# Designing an antibody against a DUF965 family protein

The target was a DUF965 family protein from Fructilactobacillus fructivorans, and the sequence used may represent just one domain of it. The binding site lay on its helices and the loops between them. The binder was an antibody Fv, with residues numbered sequentially along each chain. All the complexes were modelled, so structures and binding outcomes alike are predictions rather than measurements.

Target sequence: MMEHKQEDVSLFEDKSNLDIHKTLATVYQALIEKGYDPYVQLVGYLTSGDPAYLPKLNNARTLMCHYDREEIIDVLLHSYLKGKTPSMDRTADQ

Starting design: VH: QVHLQQSGAELLRPGTSVKMSCKASGYTFYFFGIGWTKQRPGHGLEWIGDIKPLFDKVNYNEKFKGKATLTADKSSSTAYMQFSSLTSEDSAIYYCARLRRNGNVRIPSNYWGQGTSVTVSS VL: DIILTQDELSNPVTSGESVSISCRSSKSLLSSFDDFSLNWFLQRPGQSPQLLIYLTSFRASGVSDRFSGSGSGTDFTLEISRVKAEDVGVYYCQQGIGPVLTFGGGTKLEIK

A model of the two together, with the target as the first chain:
Amino acid sequence: MMEHKQEDVSLFEDKSNLDIHKTLATVYQALIEKGYDPYVQLVGYLTSGDPAYLPKLNNARTLMCHYDREEIIDVLLHSYLKGKTPSMDRTADQ
Amino acid sequence: QVHLQQSGAELLRPGTSVKMSCKASGYTFYFFGIGWTKQRPGHGLEWIGDIKPLFDKVNYNEKFKGKATLTADKSSSTAYMQFSSLTSEDSAIYYCARLRRNGNVRIPSNYWGQGTSVTVSS
Amino acid sequence: DIILTQDELSNPVTSGESVSISCRSSKSLLSSFDDFSLNWFLQRPGQSPQLLIYLTSFRASGVSDRFSGSGSGTDFTLEISRVKAEDVGVYYCQQGIGPVLTFGGGTKLEIK
Repeated sequence: MMEHKQEDVSLFEDKSNLDIHKTLATVYQALIEKGYDPYVQLVGYLTSGDPAYLPKLNNARTLMCHYDREEIIDVLLHSYLKGKTPSMDRTADQ
Repeated sequence: QVHLQQSGAELLRPGTSVKMSCKASGYTFYFFGIGWTKQRPGHGLEWIGDIKPLFDKVNYNEKFKGKATLTADKSSSTAYMQFSSLTSEDSAIYYCARLRRNGNVRIPSNYWGQGTSVTVSS
Repeated sequence: DIILTQDELSNPVTSGESVSISCRSSKSLLSSFDDFSLNWFLQRPGQSPQLLIYLTSFRASGVSDRFSGSGSGTDFTLEISRVKAEDVGVYYCQQGIGPVLTFGGGTKLEIK
């Protein structure tokens, strides 16, 4: 059983790739626990920026919302493209 | 190791301009904002503006519009701030700092430059 | 602009005691994601500001658990337990929700 501690979450450590993976896992579980389809809610958040897609359970909303959405998308793209260079070098064309 | 290295102290005459730099290392430069803050003795801390390098989005404190120009060079991971028409009131320490944004909400960080001292003398 | 008001500490603090520093905002600091956007910094003499607390109550990485933040709406508090010599400096609150970021005037902490 996972233990939850709202006040202990550090949002400033610049281990962004690792912290974003942990954040996505936490948010995914919170969405499942609240009975949502997590993919629908996460896509809704990433495309709109509307925090209402994310639950407050386990600090999921705060954990997700304190990141720039572009950071999250970059981590997802790297995971899909197996460590290709960040798309920053092609951001104007993509 | 995230690090922000600011350019050195400047001694300038009134009516001139200055361009100071903030070189970032240890992270993906274009995904984070760089905010600039002025500190004068006796006047506290005053936000000037911030820039998000990914799309060169800049937000200014209205007080500094036309006075400050924020730019970024992604290839050198360096943010710049230029002040024009210097007066003695511009004598201050200027800090750059990394930040995150969600809409208009800024989330600050521990990563601050060491400060650039600007002195404007007649 | 959102105005942040900080009270002064009337006397130097005895090492090992606790202190509370207040910050009051002219407007609610409730963000679009339901956290209050009030941050706390310590500036030690001759140094850049150091982030202590963000979004009212979240400690920055590496910050001692002797520091805690609380508050809601327009009223916020930084608590420092077991004050040490290294805590000497000026404490600033900052809001991050308005179009123009603003800082409080600072609260100086001294140890006798």

In the starting model, the site had two chemically different halves. An acidic stretch of the target, made up of D68, E70, E71 and D74, faced the heavy-chain loops. The light-chain loops met a surface that combined basic K56 and R61 with uncharged P51, N59 and T62. Between the halves, target C65, H66 and Y67 lay against the third heavy-chain loop, CDR-H3.

Each variant was made from the current lead, meaning the best design up to that point, and was compared with it.

## The base of CDR-H3

The first variant, heavy-chain S109L, replaced a small polar residue that had no steady contact with the target. It came out behind the starting design in the prediction. The complex could not be modelled with confidence, so there were no reliable new contacts to examine. Serine may have suited a confined position in the loop better than the larger, nonpolar leucine.

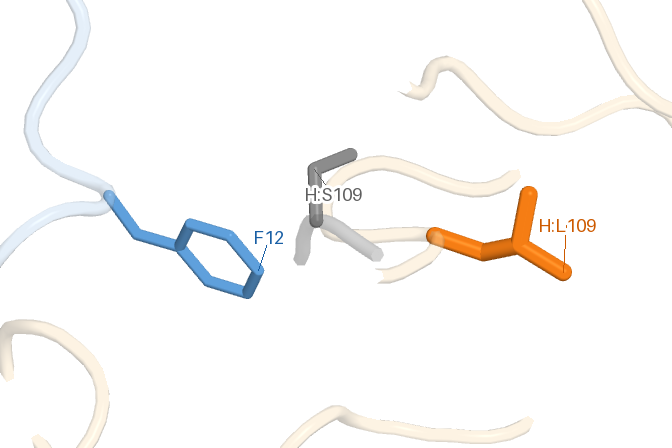
Heavy-chain S109L near target F12, overlaid on the lead's pose, with the old side chain in gray, the new one in orange and target residues in blue. Each close-up shows one of several predicted models, with close polar atoms joined by dashes; the text follows the consensus of the predictions, so the two can differ.

Heavy-chain S109W exchanged the same serine for a large aromatic side chain. This variant fell far behind in the prediction, again without a dependable binding arrangement. The bulkier of the two replacements had fared worse, which suggested limited room at this position. A residue that does not touch the target may still help to shape a loop that does.

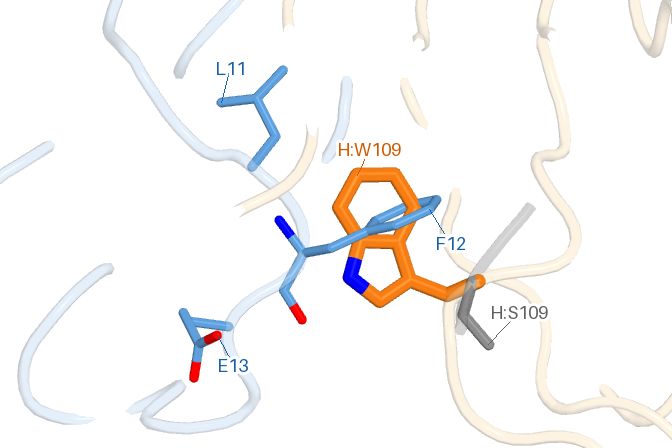
Heavy-chain S109W, overlaid on the lead's pose, with target L11, F12 and E13.

Heavy-chain Y111F removed the hydroxyl from a tyrosine that only grazed target D14. The prediction put it about level with the starting design, and it was not kept. The binder shifted, and the phenylalanine made no steady contact with the target. The hydroxyl apparently contributed little, although the need for the ring itself went untested.

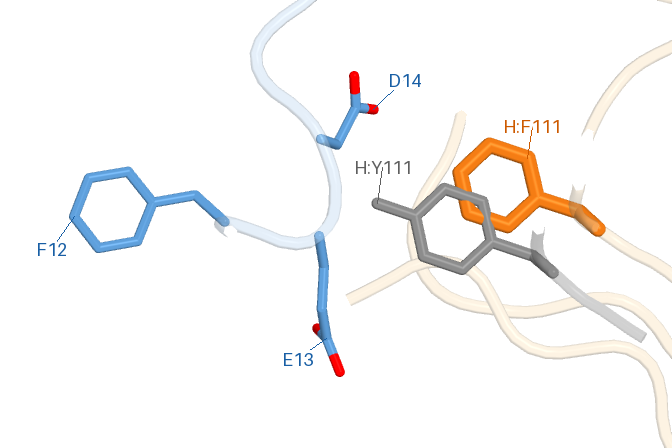
Heavy-chain Y111F with target F12, E13 and D14.

## CDR-H2 and the neighbouring CDR-H3

In CDR-H2, heavy-chain K52E reversed the charge of a lysine that formed salt bridges with target D68 and E70. The variant came out far behind in the prediction. No trustworthy model of the complex emerged, but the chemistry offered a likely reason. In the original arrangement, glutamate would have given up both salt bridges and brought a negative charge up against two others.

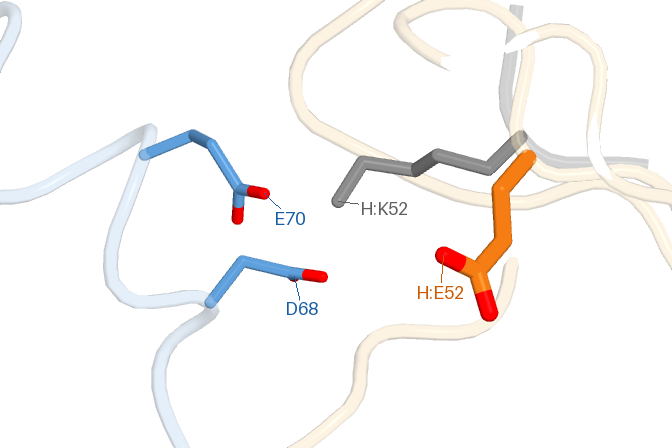
Heavy-chain K52E, overlaid on the lead's pose, with target D68 and E70.

Back in CDR-H3, heavy-chain P108M replaced a proline that had no lasting contact with the target. The prediction placed this variant far behind, and left its position on the target uncertain. Lost contacts could not explain the result. Proline restricts the backbone, however, and this one may have helped to position heavy-chain I107, which rested against target H66.

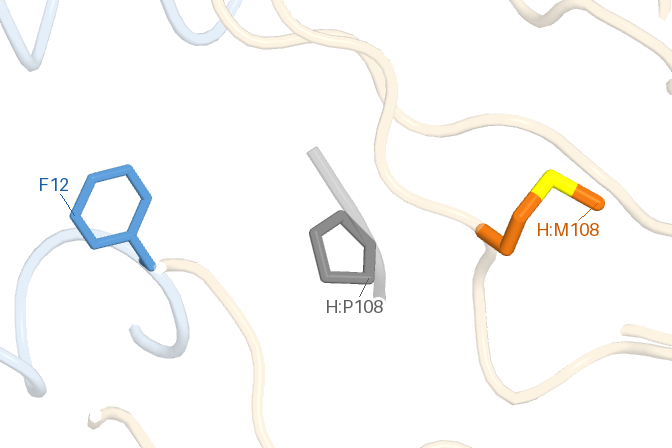
Heavy-chain P108M with target F12.

Heavy-chain L54A shortened a CDR-H2 leucine that lay against target E70. It came out roughly even in the prediction, so the starting design remained the current lead. The binder moved, and the alanine no longer touched the target consistently. The leucine's contact thus seemed dispensable, whereas the charge of heavy-chain K52, facing the same glutamate, had appeared to matter greatly.

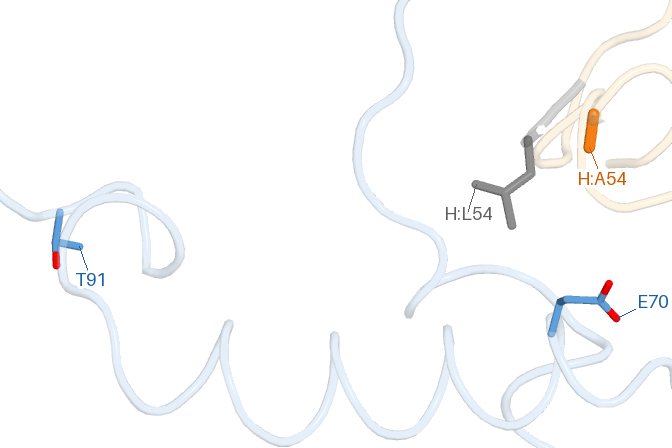
Heavy-chain L54A with target E70 and T91.

## CDR-L1 and the basic patch

Light-chain D34N replaced an aspartate that lay against target K56 and formed salt bridges with both K56 and R61. In the prediction, this variant ended up behind the current lead. Its binding arrangement was too uncertain for contacts to be assigned. Asparagine has nearly the size and shape of aspartate but no charge, so the comparison pointed to the negative charge as the useful feature.

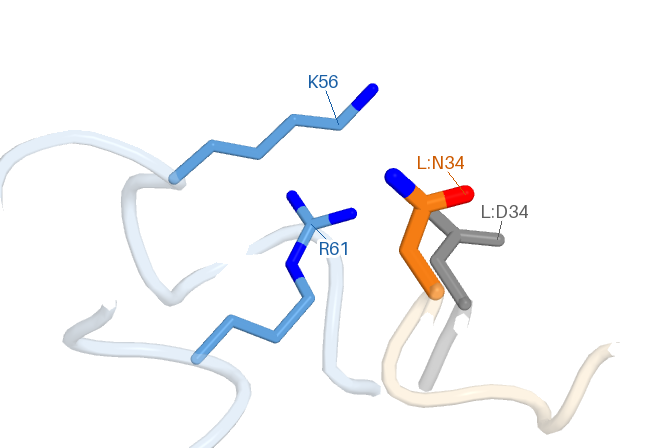
Light-chain D34N with target K56 and R61.

Next door, light-chain F33T put a short polar side chain in place of a ring that sat against target P51, R61 and C65. This change came out behind in the prediction and gave no reliable placement of the binder. A broad aromatic ring can cover a proline, a cysteine and the side of an arginine at once. Threonine was probably too small to span that surface.

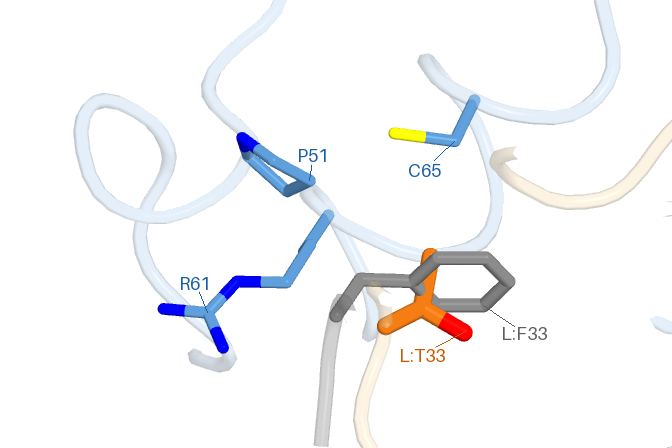
Light-chain F33T with target P51, R61 and C65.

## The acidic helix and CDR-L2

In CDR-H1, heavy-chain F31L exchanged an aromatic side chain for a smaller aliphatic one. The phenylalanine had rested on target E70, E71 and D74. The variant came out ahead in the prediction and became the current lead.

The binder shifted, leaving leucine against target E70 and D74, while light-chain F58 lost its contact with target N59. The contacts alone therefore did not explain the gain. Leucine may have fitted the nonpolar parts of these acidic side chains more comfortably than the rigid ring had.

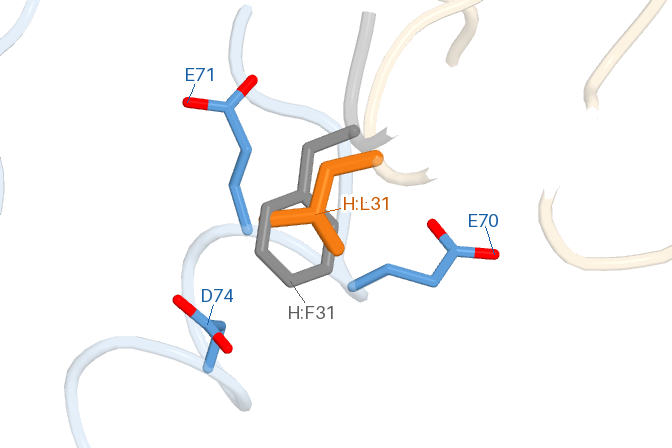
Heavy-chain F31L with target E70, E71 and D74.

With F31L in place, heavy-chain R100D reversed a charge in CDR-H3. The arginine lay along target Y67, D68 and E71 and formed a salt bridge with E71. The prediction put the variant behind the current lead.

The binder took up a different arrangement, in which the aspartate hydrogen-bonded to target Y53 but sat close to the like charge of target D50. Losing both the long side chain and its attraction to E71 had probably made the original arrangement less favorable.

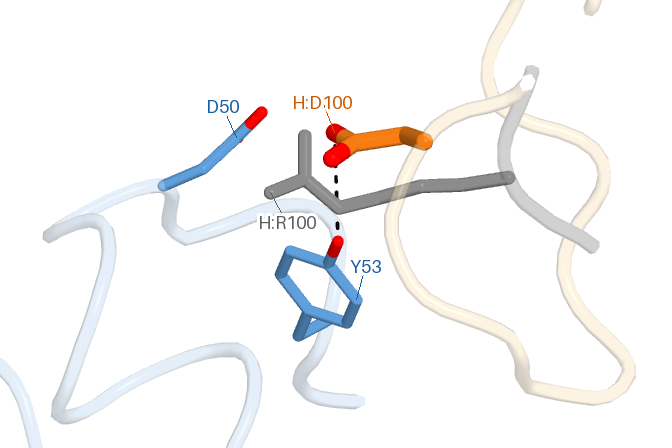
Heavy-chain R100D with target D50 and Y53, the earlier binder overlaid on the variant's pose.

In CDR-L2, light-chain L55D introduced a charge where leucine had only brushed target T62 and H66. This variant finished far behind in the prediction, with no credible model of the complex. Such light contacts did not account for so large a loss. One possibility was that the position was sheltered from water, where burying a carboxylate without a partner would be costly.

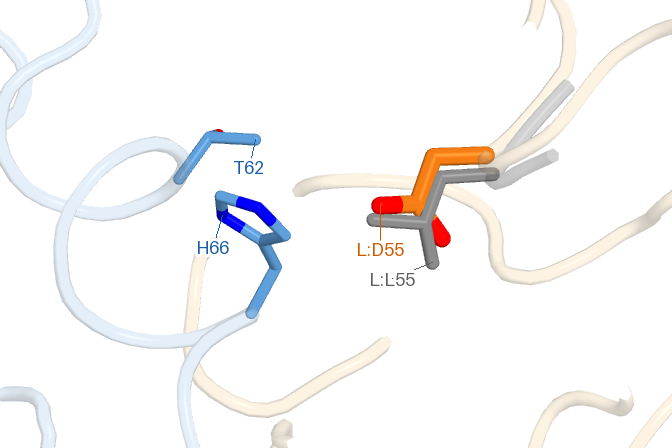
Light-chain L55D, overlaid on the lead's pose, with target T62 and H66.

Heavy-chain L31N replaced the leucine lying against target E70 and D74 with a polar residue of similar size. It came out behind in the prediction, and leucine stayed. The asparagine touched target E71 and formed a hydrogen bond with D74, but no longer rested on E70. A hydrogen bond to the target must replace bonds to water, so it may have repaid little of the lost nonpolar contact. Of the three residues tried here, the medium-sized hydrophobic one fared best.

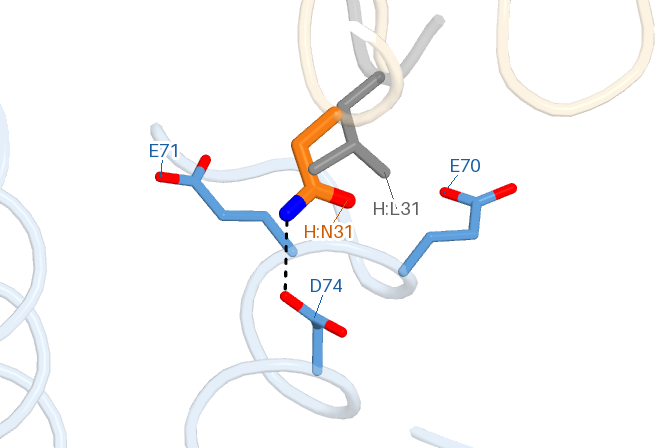
Heavy-chain L31N with target E70, E71 and D74.

Light-chain S61E added a negative charge in CDR-L2, at a serine with no steady target contact. The prediction left it about level with the current lead, and the change was not carried forward.

The binder shifted, and the glutamate lay against target K15 and formed a salt bridge with it. Heavy-chain R100 gained a hydrogen bond to target S16 but lost its contact with D68. These exchanges may have cancelled out, and a salt bridge at the edge of an interface often adds little because water competes for both charges.

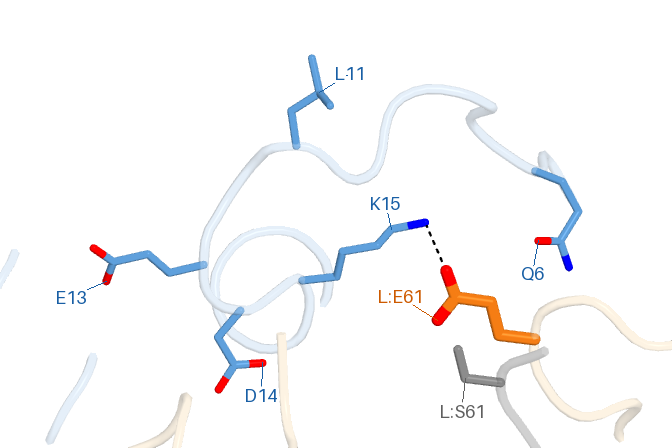
Light-chain S61E with target K15 and nearby Q6, L11, E13 and D14.

## The start of CDR-H1

Heavy-chain Y27R put a long, positively charged side chain in place of a tyrosine that made no consistent contact with the target. The variant came out ahead in the prediction and became the current lead, carrying both Y27R and F31L.

The arginine formed a salt bridge with target D74, lay against and hydrogen-bonded to H78, and made a backbone hydrogen bond with E13. As the binder shifted, heavy-chain Y30 gained a hydrogen bond to target D74, heavy-chain L31 reached E71, and light-chain F58 regained N59. Arginine's reach and charge probably suited this end of the acidic helix, with the improved fit elsewhere perhaps adding to the gain.

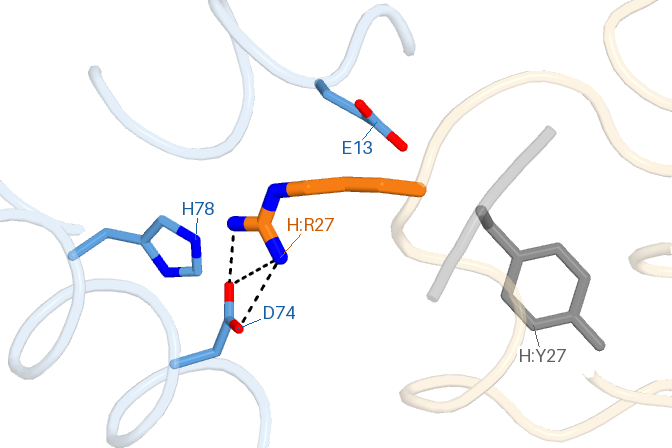
Heavy-chain Y27R with target E13, D74 and H78.

Heavy-chain G26L added a side chain at the adjacent glycine, which had made only a glancing contact with target E13. The prediction placed this variant ahead, and the change was kept. The binder shifted again, and the leucine settled against target D14. It probably supplied contact surface that glycine could not, and it may also have made the loop less flexible.

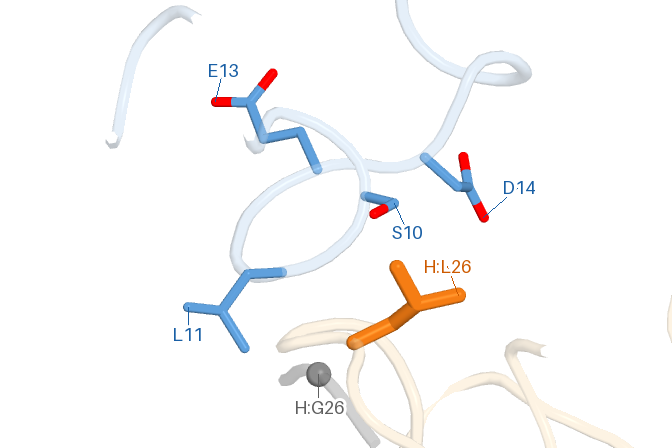
Heavy-chain G26L with target S10, L11, E13 and D14.

## What the predictions favored at this site

The best design overall was heavy-chain G26L+Y27R+F31L, with all its changes in CDR-H1. It came out far ahead of the starting design in the prediction, although its modelled interface was only moderately certain.

Final design: VH: QVHLQQSGAELLRPGTSVKMSCKASLRTFYLFGIGWTKQRPGHGLEWIGDIKPLFDKVNYNEKFKGKATLTADKSSSTAYMQFSSLTSEDSAIYYCARLRRNGNVRIPSNYWGQGTSVTVSS VL: DIILTQDELSNPVTSGESVSISCRSSKSLLSSFDDFSLNWFLQRPGQSPQLLIYLTSFRASGVSDRFSGSGSGTDFTLEISRVKAEDVGVYYCQQGIGPVLTFGGGTKLEIK

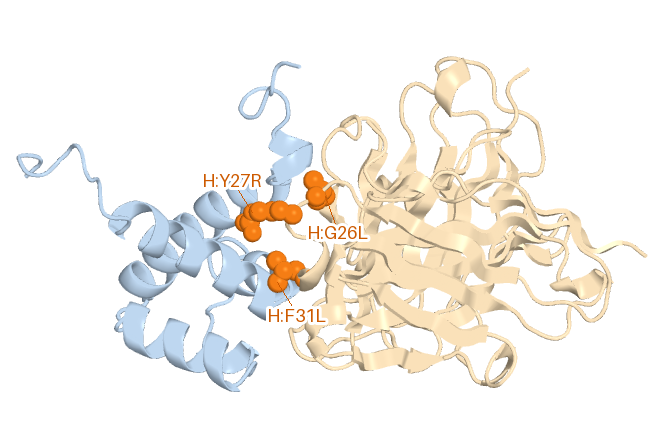
The whole final complex, with the target in pale blue, the binder in pale orange and the side chains that differ from the start as orange spheres.

The predictions favored positive charges along the target's acidic stretch: heavy-chain K52 at D68 and E70, R100 at E71, and R27 at D74 and neighbouring H78. Across the site they favored a negative charge, light-chain D34, against target K56 and R61. The final model also showed heavy-chain R98 paired with target D14 and E71, and heavy-chain N102 hydrogen-bonded to target Y45 and the backbone of C65, but neither position was varied.

Among these charges, the predictions favored nonpolar side chains of suitable size. Light-chain F33 provided a broad ring over target P51, R61 and C65, while leucines did best at heavy-chain 31, on the acidic helix, and heavy-chain 26, beside target D14. Heavy-chain L54A and Y111F and light-chain S61E made little difference.

The changes to avoid, according to the predictions, were acidic residues at heavy-chain 52 and 100 or light-chain 55, loss of the charge at light-chain 34, and small polar replacements at light-chain 33 or heavy-chain 31. The predictions also favored keeping proline at heavy-chain 108 and a small residue at 109, even though neither made steady contact with the target.